# Reshaping a nanobody against a CaMKII association-domain protein

The starting design is a nanobody set against a bacterial protein from the Terrabacteria group, annotated as containing a calcium/calmodulin-dependent protein kinase II (CaMKII) association domain. Every structure and binding outcome here is computed, not measured.

Target: MEGEAELWNFLERHLRSIYEGDWATYEATTHEELSLYEWFVTPHRLDGLPFHRFMVEKNWATRGRAYRLDLLEKRLQRYGDVAIFSYTLLLTVEEEAGLRHRAVNESRVAVRFPEGWKVVHVHKSPAG

Starting nanobody: QVQLQESGGGLVQAGSSLRLACAATGSTSNIYMTGWYRQAPGKQRGMVAIILSDGSAGYADSVKGRFTISRDNAKNTVYLQMNSLKPEDTATYYCHAVESDDDNPLFATGSYWGQGTQVTVSS

In silico complex, binder last:
């Protein structure tokens, strides 16, 4: 059974794939039937990967911009082959006018499959 | 504030085409993403197509190859060209816009919905 640190490493690799535009890693760590709530896109659930592939390949890749992710108030709840990650994500991006910060509350559910862990559900909400 | 007004809906036969328009007014300079969503009776509102300020577009699998989203920046208007319409495309179609200072969804500062336009496709 993977330890808690290994599960957090999985989650961080998955998250970094989004901000580095790494579709291969994102796809490998995400289930094809993903469901996601992301309020700033739409109040409705987004299902599947086509939207996320578009966003990862086109709009999350930050060539030339430095960034940092900090996970605050982390909580892992594990029930056998199911892991629930809860945290506040703090994104810091280096821009021409200086550093810019955003905080988002997130929960992600991952399930262990024969080929490894995959994220199956994401819920995002405002952190203030 | 941003206001969105949809137009172009109607009753058509299967196989027909329609073009929806979403005109944006107000403080529109920071709109990063505009999209079309649809809601059929008894179903949740679902994404149909999105377009970003740079012109990049994404589509739901069910409409890919049949629908095209496009933008006319001079008119602050986003279009949805719907070809080869099927009865299952029957829904109220809503326009949605997201504001952001830096073209990044995580830095979104607000979002807006139109009132919707009805598309009905008869067999």
């Amino acid at each position: 059974m993977e330890g808690e640190a290994e599960l957090w490493n999985f989650l961080e690799r998955h998250l970094r794939s989004i901000y580095e535009g790494d579709w291969a890693t994102y796809e490998a760590t995400t289930h094809e039937e993903l469901s996601l709530y992301e309020w700033f896109v739409t109040p409705h659930r987004l299902d599947g990967l086509p939207f996320h592939r578009f966003m990862v390949e086109k709009n999350w890749a930050t060539r030339g911009r430095a960034y940092r992710l900090d996970l605050l108030e982390k909580r892992l709840q594990r029930y056998g082959d199911v892991a629930i990650f809860s945290y506040t994500l703090l994104l810091t991006v280096e821009e021409e006018a200086g550093l810019r910060h955003r905080a988002v509350n997130e929960s992600r559910v991952a399930v262990r499959f024969p080929e490894g862990w995959k994220v199956v559900h994401v819920h995002k909400s405002p952190a203030g | 504030q941003v206001q969105l007004q949809e137009s172009g809906g109607g009753l058509v036969q299967a196989g027909s085409s329609l073009r929806l328009a979403c005109a944006a007014t107000g403080s529109t300079s920071n709109i990063y993403m505009t999209g079309w969503y649809r809601q059929a009776p008894g179903k949740q509102r679902g994404m149909v197509a999105i377009i970003l300020s740079d012109g990049s577009a994404g589509y739901a699998d069910s409409v890919k190859g049949r629908f095209t989203i496009s933008r006319d920046n001079a008119k602050n208007t986003v279009y949805l060209q719907m070809n080869s319409l099927k009865p299952e495309d029957t829904a109220t179609y809503y326009c949605h816009a997201v504001e952001s200072d830096d073209d990044n969804p995580l830095f979104a500062t607000g979002s807006y919905w139109g009132q919707g336009t009805q598309v009905t496709v008869s067999s």

Numbering runs sequentially along each chain, not by an antibody scheme. The nanobody's framework lies along the target's loop from Val41 to Leu46, and CDR2 rests against the helix carrying target Phe51 and Phe54. CDR3 reaches across target Phe40 to the strands bearing Leu91 and Arg100. Mutations are always in the nanobody, and each mutant is compared with the working design, the best so far.

## 1. What do Ile50 to Leu, Gly58 to Asn, Tyr59 to His and Ala108 to Val do?

Ile50 contacts target Phe51 and Phe54, Gly58 and Tyr59 graze the same helix, and Ala108 meets target Phe40. Predicted binding is essentially unchanged. Leu50 and Val108 keep the same partners and Asn58 reaches Phe54, while Asp102 loses its salt bridge to target Arg100.

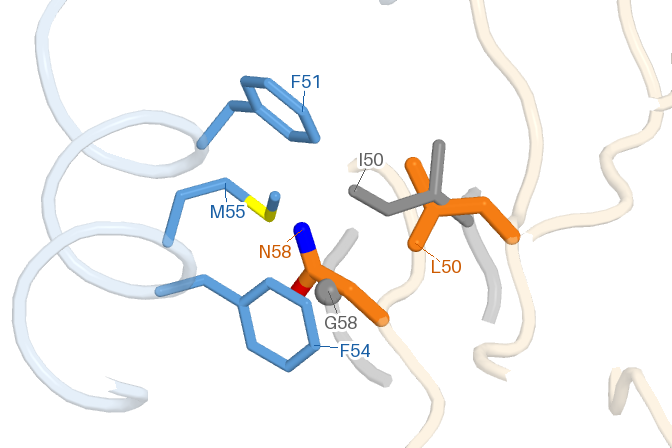
Ile50 to Leu and Gly58 to Asn by target Phe51 and Phe54, with old side chains gray, new ones orange and the target blue. Throughout, dashed lines are the polar contacts of just the one model drawn; only those that persist from model to model count as bonds in the text.

## 2. How do Leu52 to Val, Ala57 to Leu and Asp101 to Trp fare?

Leu52 rests on target Phe54, Ala57 skims it, and Asp101 pairs with target Arg100. The mutant is predicted to bind more weakly. Val52 still reaches Phe54, but Leu57 adds nothing and Trp101 finds no stable partner, so the salt bridge may be lost without compensation.

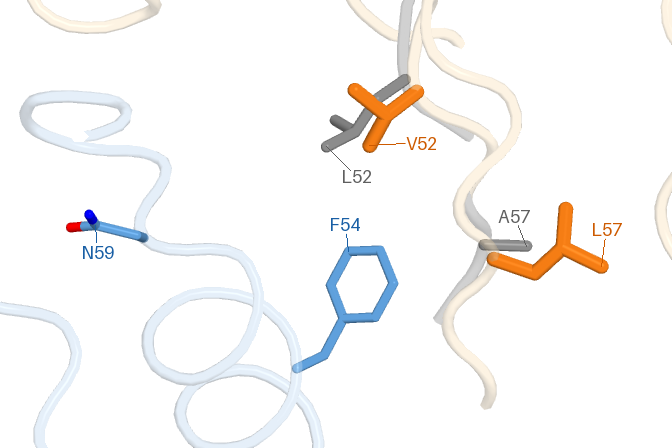
Leu52 to Val and Ala57 to Leu near target Phe54 and Asn59.

## 3. What about Asp54 to Glu, Ser56 to Met, Asp102 to Arg and Phe107 to Tyr?

Asp54 is free, Ser56 touches target Phe54, and Asp102 pairs with target Arg100. Phe107 spans target Leu91, Val93 and Arg100 through Arg102. This set is predicted to impair binding. Glu54 gains a salt bridge to target Arg63, but Tyr107 keeps only target Arg102, and the nanobody's new arginine probably repels Arg100.

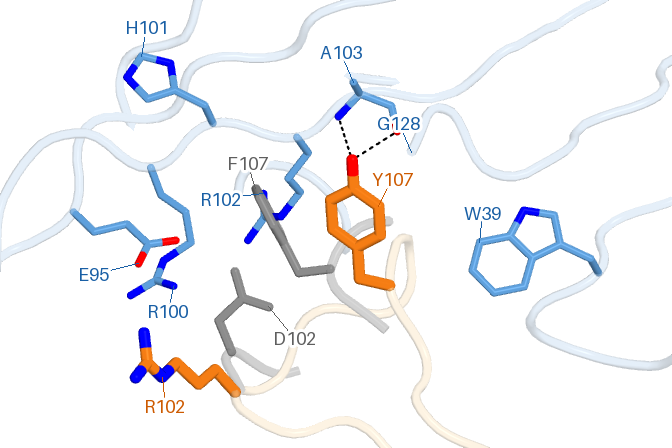
Phe107 to Tyr and Asp102 to Arg near target Glu95, Arg100 and Arg102.

## 4. Do Ile50 to Val and Ala57 to Ser matter?

Ile50 lies against target Phe51 and Phe54, with Ala57 at the fringe of Phe54. The mutant scores about level with the working design. Val50 keeps both rings, as leucine did, suggesting that several branched hydrophobic side chains fit here.

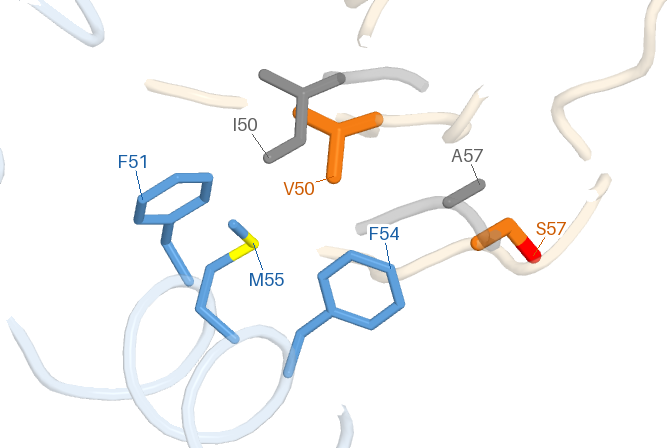
Ile50 to Val and Ala57 to Ser beside target Phe51 and Phe54.

## 5. What follows from Asp101 to Gln and Leu106 to Lys?

Asp101 pairs with target Arg100, and Leu106 nestles among target Tyr19, Phe40 and Leu91. The pair underperforms in silico. Gln101 has no lasting contact, and Lys106 loses Phe40, though its backbone bonds to target Arg102. A charge likely sits poorly in this oily patch.

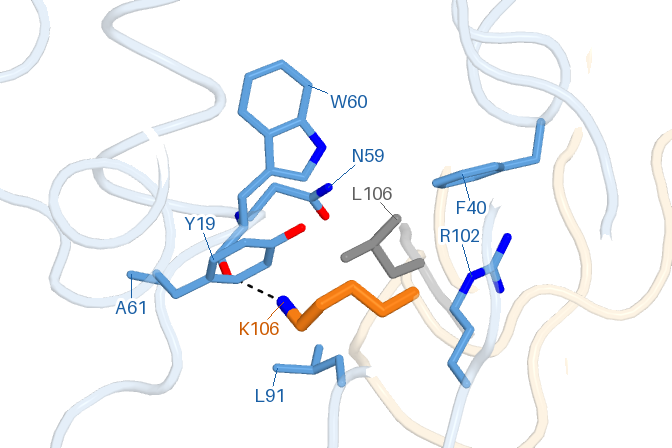
Leu106 to Lys among target Tyr19, Phe40 and Leu91.

## 6. Where do Leu52 to Pro, Asp101 to Ser and Leu106 to Gly lead?

The original residues engage target Phe54, Arg100 and the Tyr19 patch, respectively. The mutant is predicted to bind far more weakly. It has no reliable modelled placement, so its contacts cannot be read. Proline may distort CDR2, and glycine removes a hydrophobic side chain altogether.

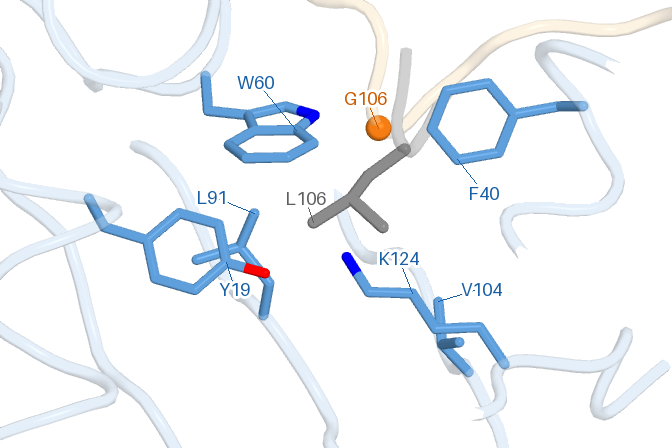
Leu106 to Gly near target Tyr19, Phe40 and Leu91.

## 7. What comes of Asp101 to Lys, Asp102 to Asn, Pro105 to Ile and Thr109 to Trp?

Both aspartates pair with target Arg100, Pro105 touches target Phe40 and Trp60, and Thr109 is free. Predicted binding stays about the same. Both salt bridges vanish and Trp109 finds no partner, while Ile105 reaches target Val41, Met55 and Trp60. Either that packing compensates or the salt bridges contribute little.

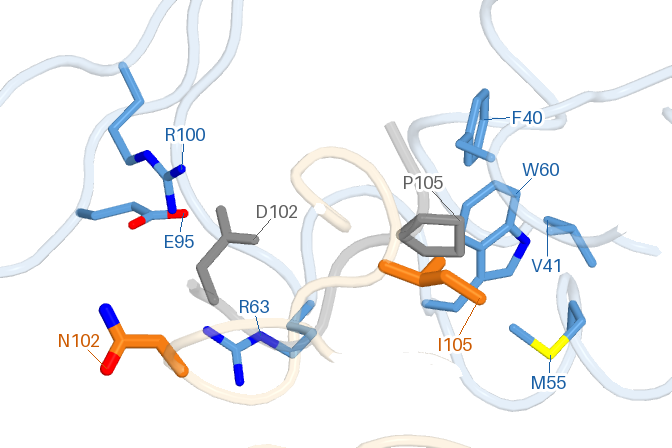
Pro105 to Ile and Asp102 to Asn with target Met55, Trp60 and Arg100.

## 8. What happens with Gly58 to Trp and Asp101 to Gln?

Gly58 only brushes target Phe54, while Asp101 pairs with target Arg100. The mutant is predicted to bind far more tightly and becomes the working design. Trp58 covers target Pro50, Phe51 and Phe54, whereas Gln101 makes no steady contact. A broad ring on this hydrophobic helix face is the likelier cause, though neither mutation is tested alone.

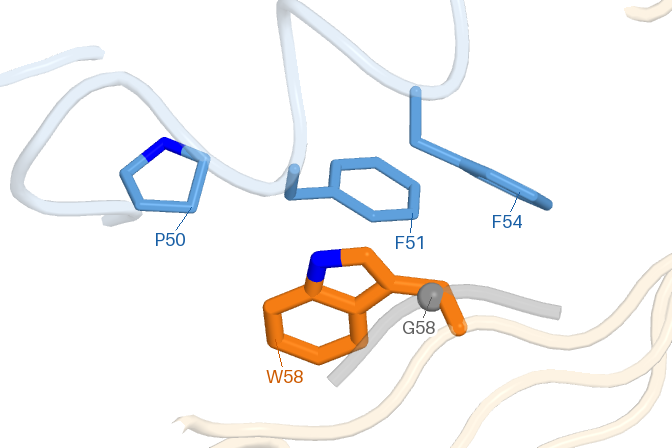
Gly58 to Trp against target Pro50, Phe51 and Phe54.

## 9. How do Ala57 to Arg, Trp58 to Ile and Leu106 to Gln compare?

Ala57 skims the helix that Trp58 covers, and Leu106 now contacts target Tyr19, Trp60, Ala61 and Leu91. The changes are predicted to weaken binding greatly. Arg57 is unengaged, Ile58 meets tryptophan's partners with a smaller side chain, and Gln106 trades its packing partners for target Phe40. Both sites probably bury less hydrophobic surface.

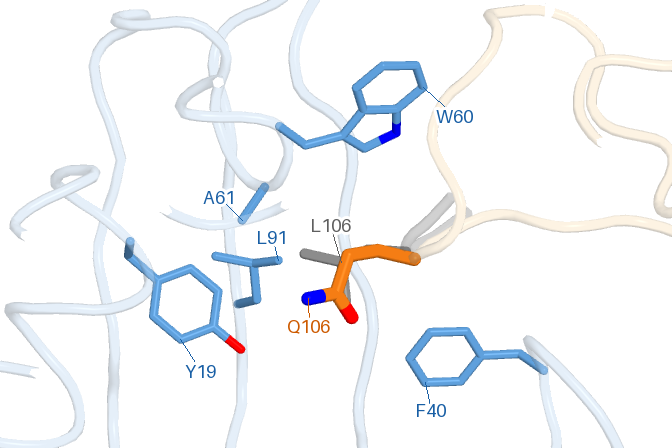
Leu106 to Gln near target Tyr19, Phe40, Trp60 and Leu91.

## 10. What is the effect of Met33 to Trp, Ala57 to Leu and Ala108 to Leu?

Met33, in CDR1, touches target Val41, Ala57 borders target Phe54, and Ala108 meets target Phe40. The mutant is inferior by the score. Trp33 adds target Phe51 and Met55, but Asp54 and Ser56 lose polar links to target Lys58. The added bulk may nudge CDR2 out of place.

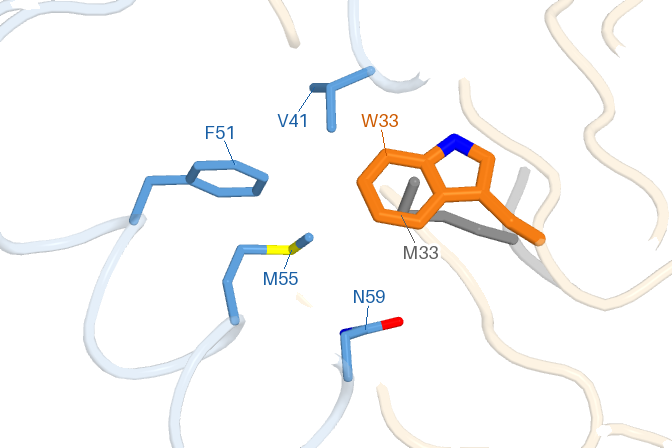
Met33 to Trp among target Val41, Phe51 and Met55.

## 11. What do Ala57 to Thr, Asp102 to Glu and Phe107 to Trp bring?

Ala57 remains peripheral, Asp102 pairs with target Arg100, and Phe107 lies along target Arg100 through Arg102. The mutant outperforms in silico, and all three mutations are carried forward. Glu102 keeps the salt bridge, while Trp107 adds target Val93 and a hydrogen bond to target Glu95. Tryptophan plausibly suits this site by combining a wide ring with a hydrogen-bond donor.

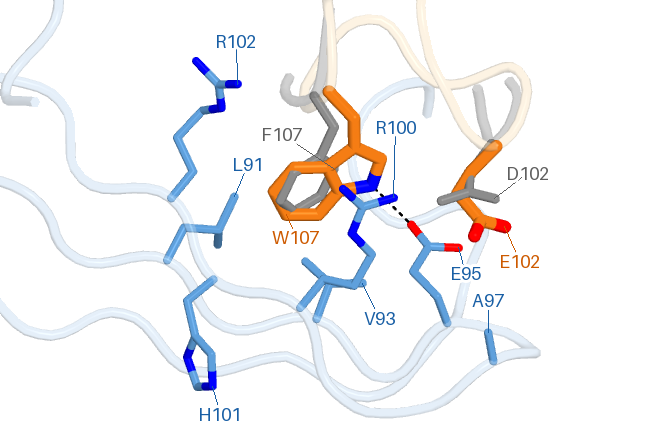
Phe107 to Trp and Asp102 to Glu with target Val93, Glu95 and Arg100.

## 12. What about Leu52 to Ile, His96 to Thr, Val98 to Ile and Glu102 to Ser?

Leu52 contacts target Phe54 and Lys58, His96 and Val98 lightly touch the loop around target Val41, and Glu102 pairs with target Arg100. Together the mutations are predicted to impair binding severely. Ile98 packs more closely, but Ile52 loses Lys58, and Thr96 and Ser102 disengage. The cost may be spread over several sites.

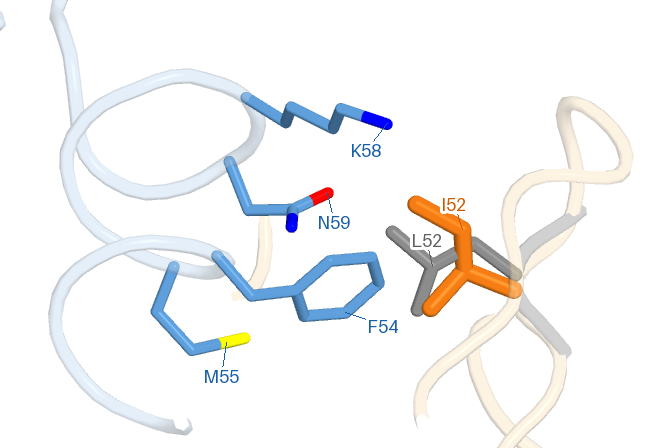
Leu52 to Ile beside target Phe54 and Lys58.

## 13. How do Asn30 to Arg, Tyr32 to Gly, Asp103 to Pro and Pro105 to Ile fare?

Asn30 is free, Tyr32 grazes target Met55 and Trp60, Asp103 skims target Arg63, and Pro105 contacts target Phe40 and Trp60. This mutant is predicted to strengthen binding and takes over as the working design. Arg30 and Gly32 make no steady contact, but Ile105 meets Met55, and Pro103, Asn104 and Ile105 all hydrogen-bond to target Asn59. Relocating the proline may reshape CDR3 to fit the helix end.

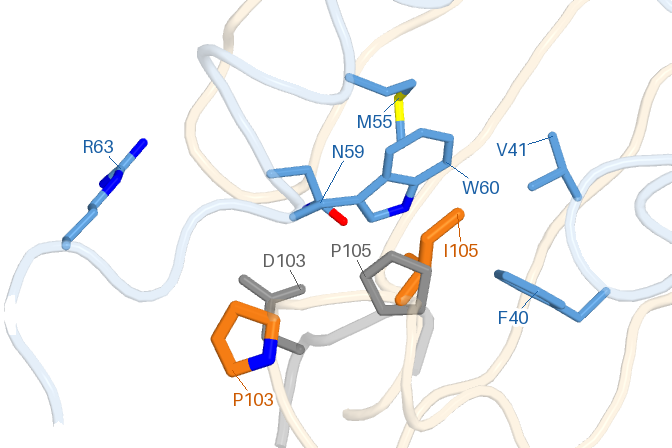
Pro105 to Ile and Asp103 to Pro near target Met55, Asn59 and Trp60.

## 14. What follows from Thr57 to Ser, Trp58 to Gly, Ile105 to Gly and Trp107 to Tyr?

Thr57 is peripheral, Trp58 covers target Phe51 and Phe54, Ile105 meets target Met55, and Trp107 spans the strands. The mutant is far inferior by the score. The glycines hardly reach the target, and Tyr107 loses target Leu91, Val93 and Glu95. Shrinking three hydrophobic contacts at once likely explains the drop.

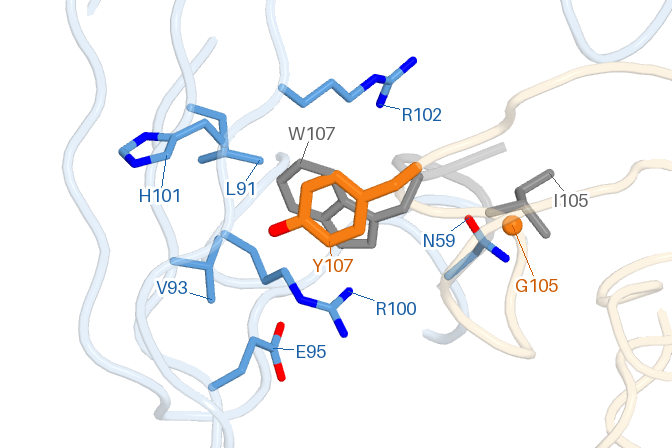
Trp107 to Tyr and Ile105 to Gly with target Asn59, Val93 and Glu95.

## 15. Do Asp54 to Asn, Ser56 to Thr and Val98 to Leu make a difference?

Asp54 brushes target Lys58, Ser56 contacts target Phe54 and Lys58, and Val98 grazes target Phe40 and Val41. The mutant is predicted to bind much more weakly. Thr56 keeps its partners and Leu98 meets Phe40, while Met33 and Ile50 lose packing. These contacts do not fully explain so large a drop.

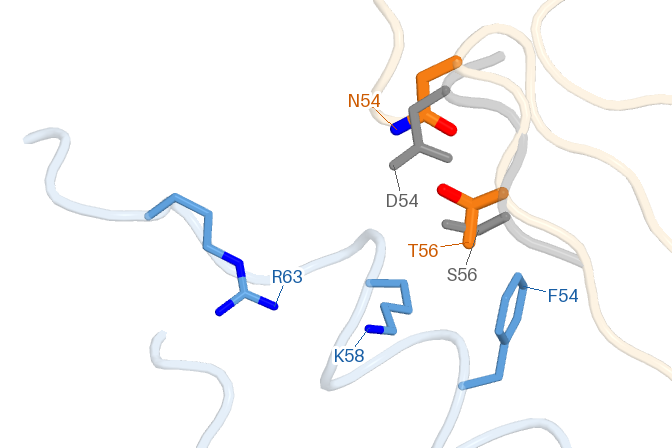
Ser56 to Thr and Asp54 to Asn near target Phe54 and Lys58.

## 16. What comes of Asn104 to Thr, Leu106 to Met and Trp107 to Arg?

Asn104 bonds to the backbone of target Asn59 and Trp60, Leu106 sits among target Tyr19, Phe40 and Trp60, and Trp107 covers the strands. The mutant underperforms badly in silico. Thr104 loses its bonds, Met106 leaves those aromatic rings, and Arg107 disengages, perhaps repelled by the target's arginines.

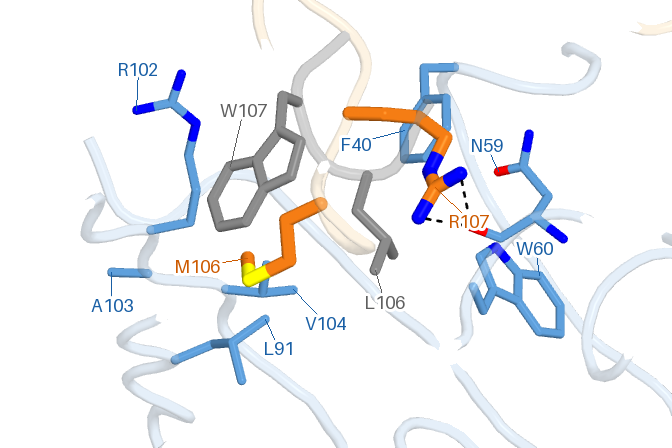
Leu106 to Met and Trp107 to Arg near target Phe40, Leu91 and Arg102.

## What this target wants

The best design is mutant 13, which also carries the mutations of mutants 8 and 11. It is predicted to bind far more tightly than the start, with a confidently modelled interface.

Final nanobody: QVQLQESGGGLVQAGSSLRLACAATGSTSRIGMTGWYRQAPGKQRGMVAIILSDGSTWYADSVKGRFTISRDNAKNTVYLQMNSLKPEDTATYYCHAVESQEPNILWATGSYWGQGTQVTVSS

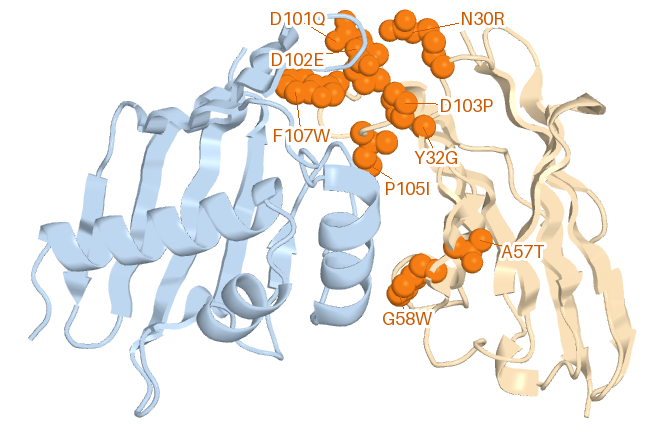
The final complex, with the target pale blue, the nanobody pale orange and side chains that differ from the start as orange spheres.

The predictions favor large aromatic side chains at two sites: Trp58 on target Phe51 and Phe54, and Trp107 on the strands beside target Glu95. Between them, they favor hydrophobic Ile105 against target Met55 and Leu106 among target Tyr19, Phe40 and Trp60, with Pro103 and Asn104 hydrogen-bonding around target Asn59. Leu52 and a branched hydrophobic residue at 50 support the helix contact. Glu102 pairs with target Arg100, while position 101 need not be acidic.

The predictions disfavor smaller replacements for either tryptophan, glycine or polar residues at 106, and arginine at 102 or 107. Extra bulk at 33, 57 or 98 also appears only in mutants predicted to bind more weakly. Because mutations come in groups, each of these preferences is an inference.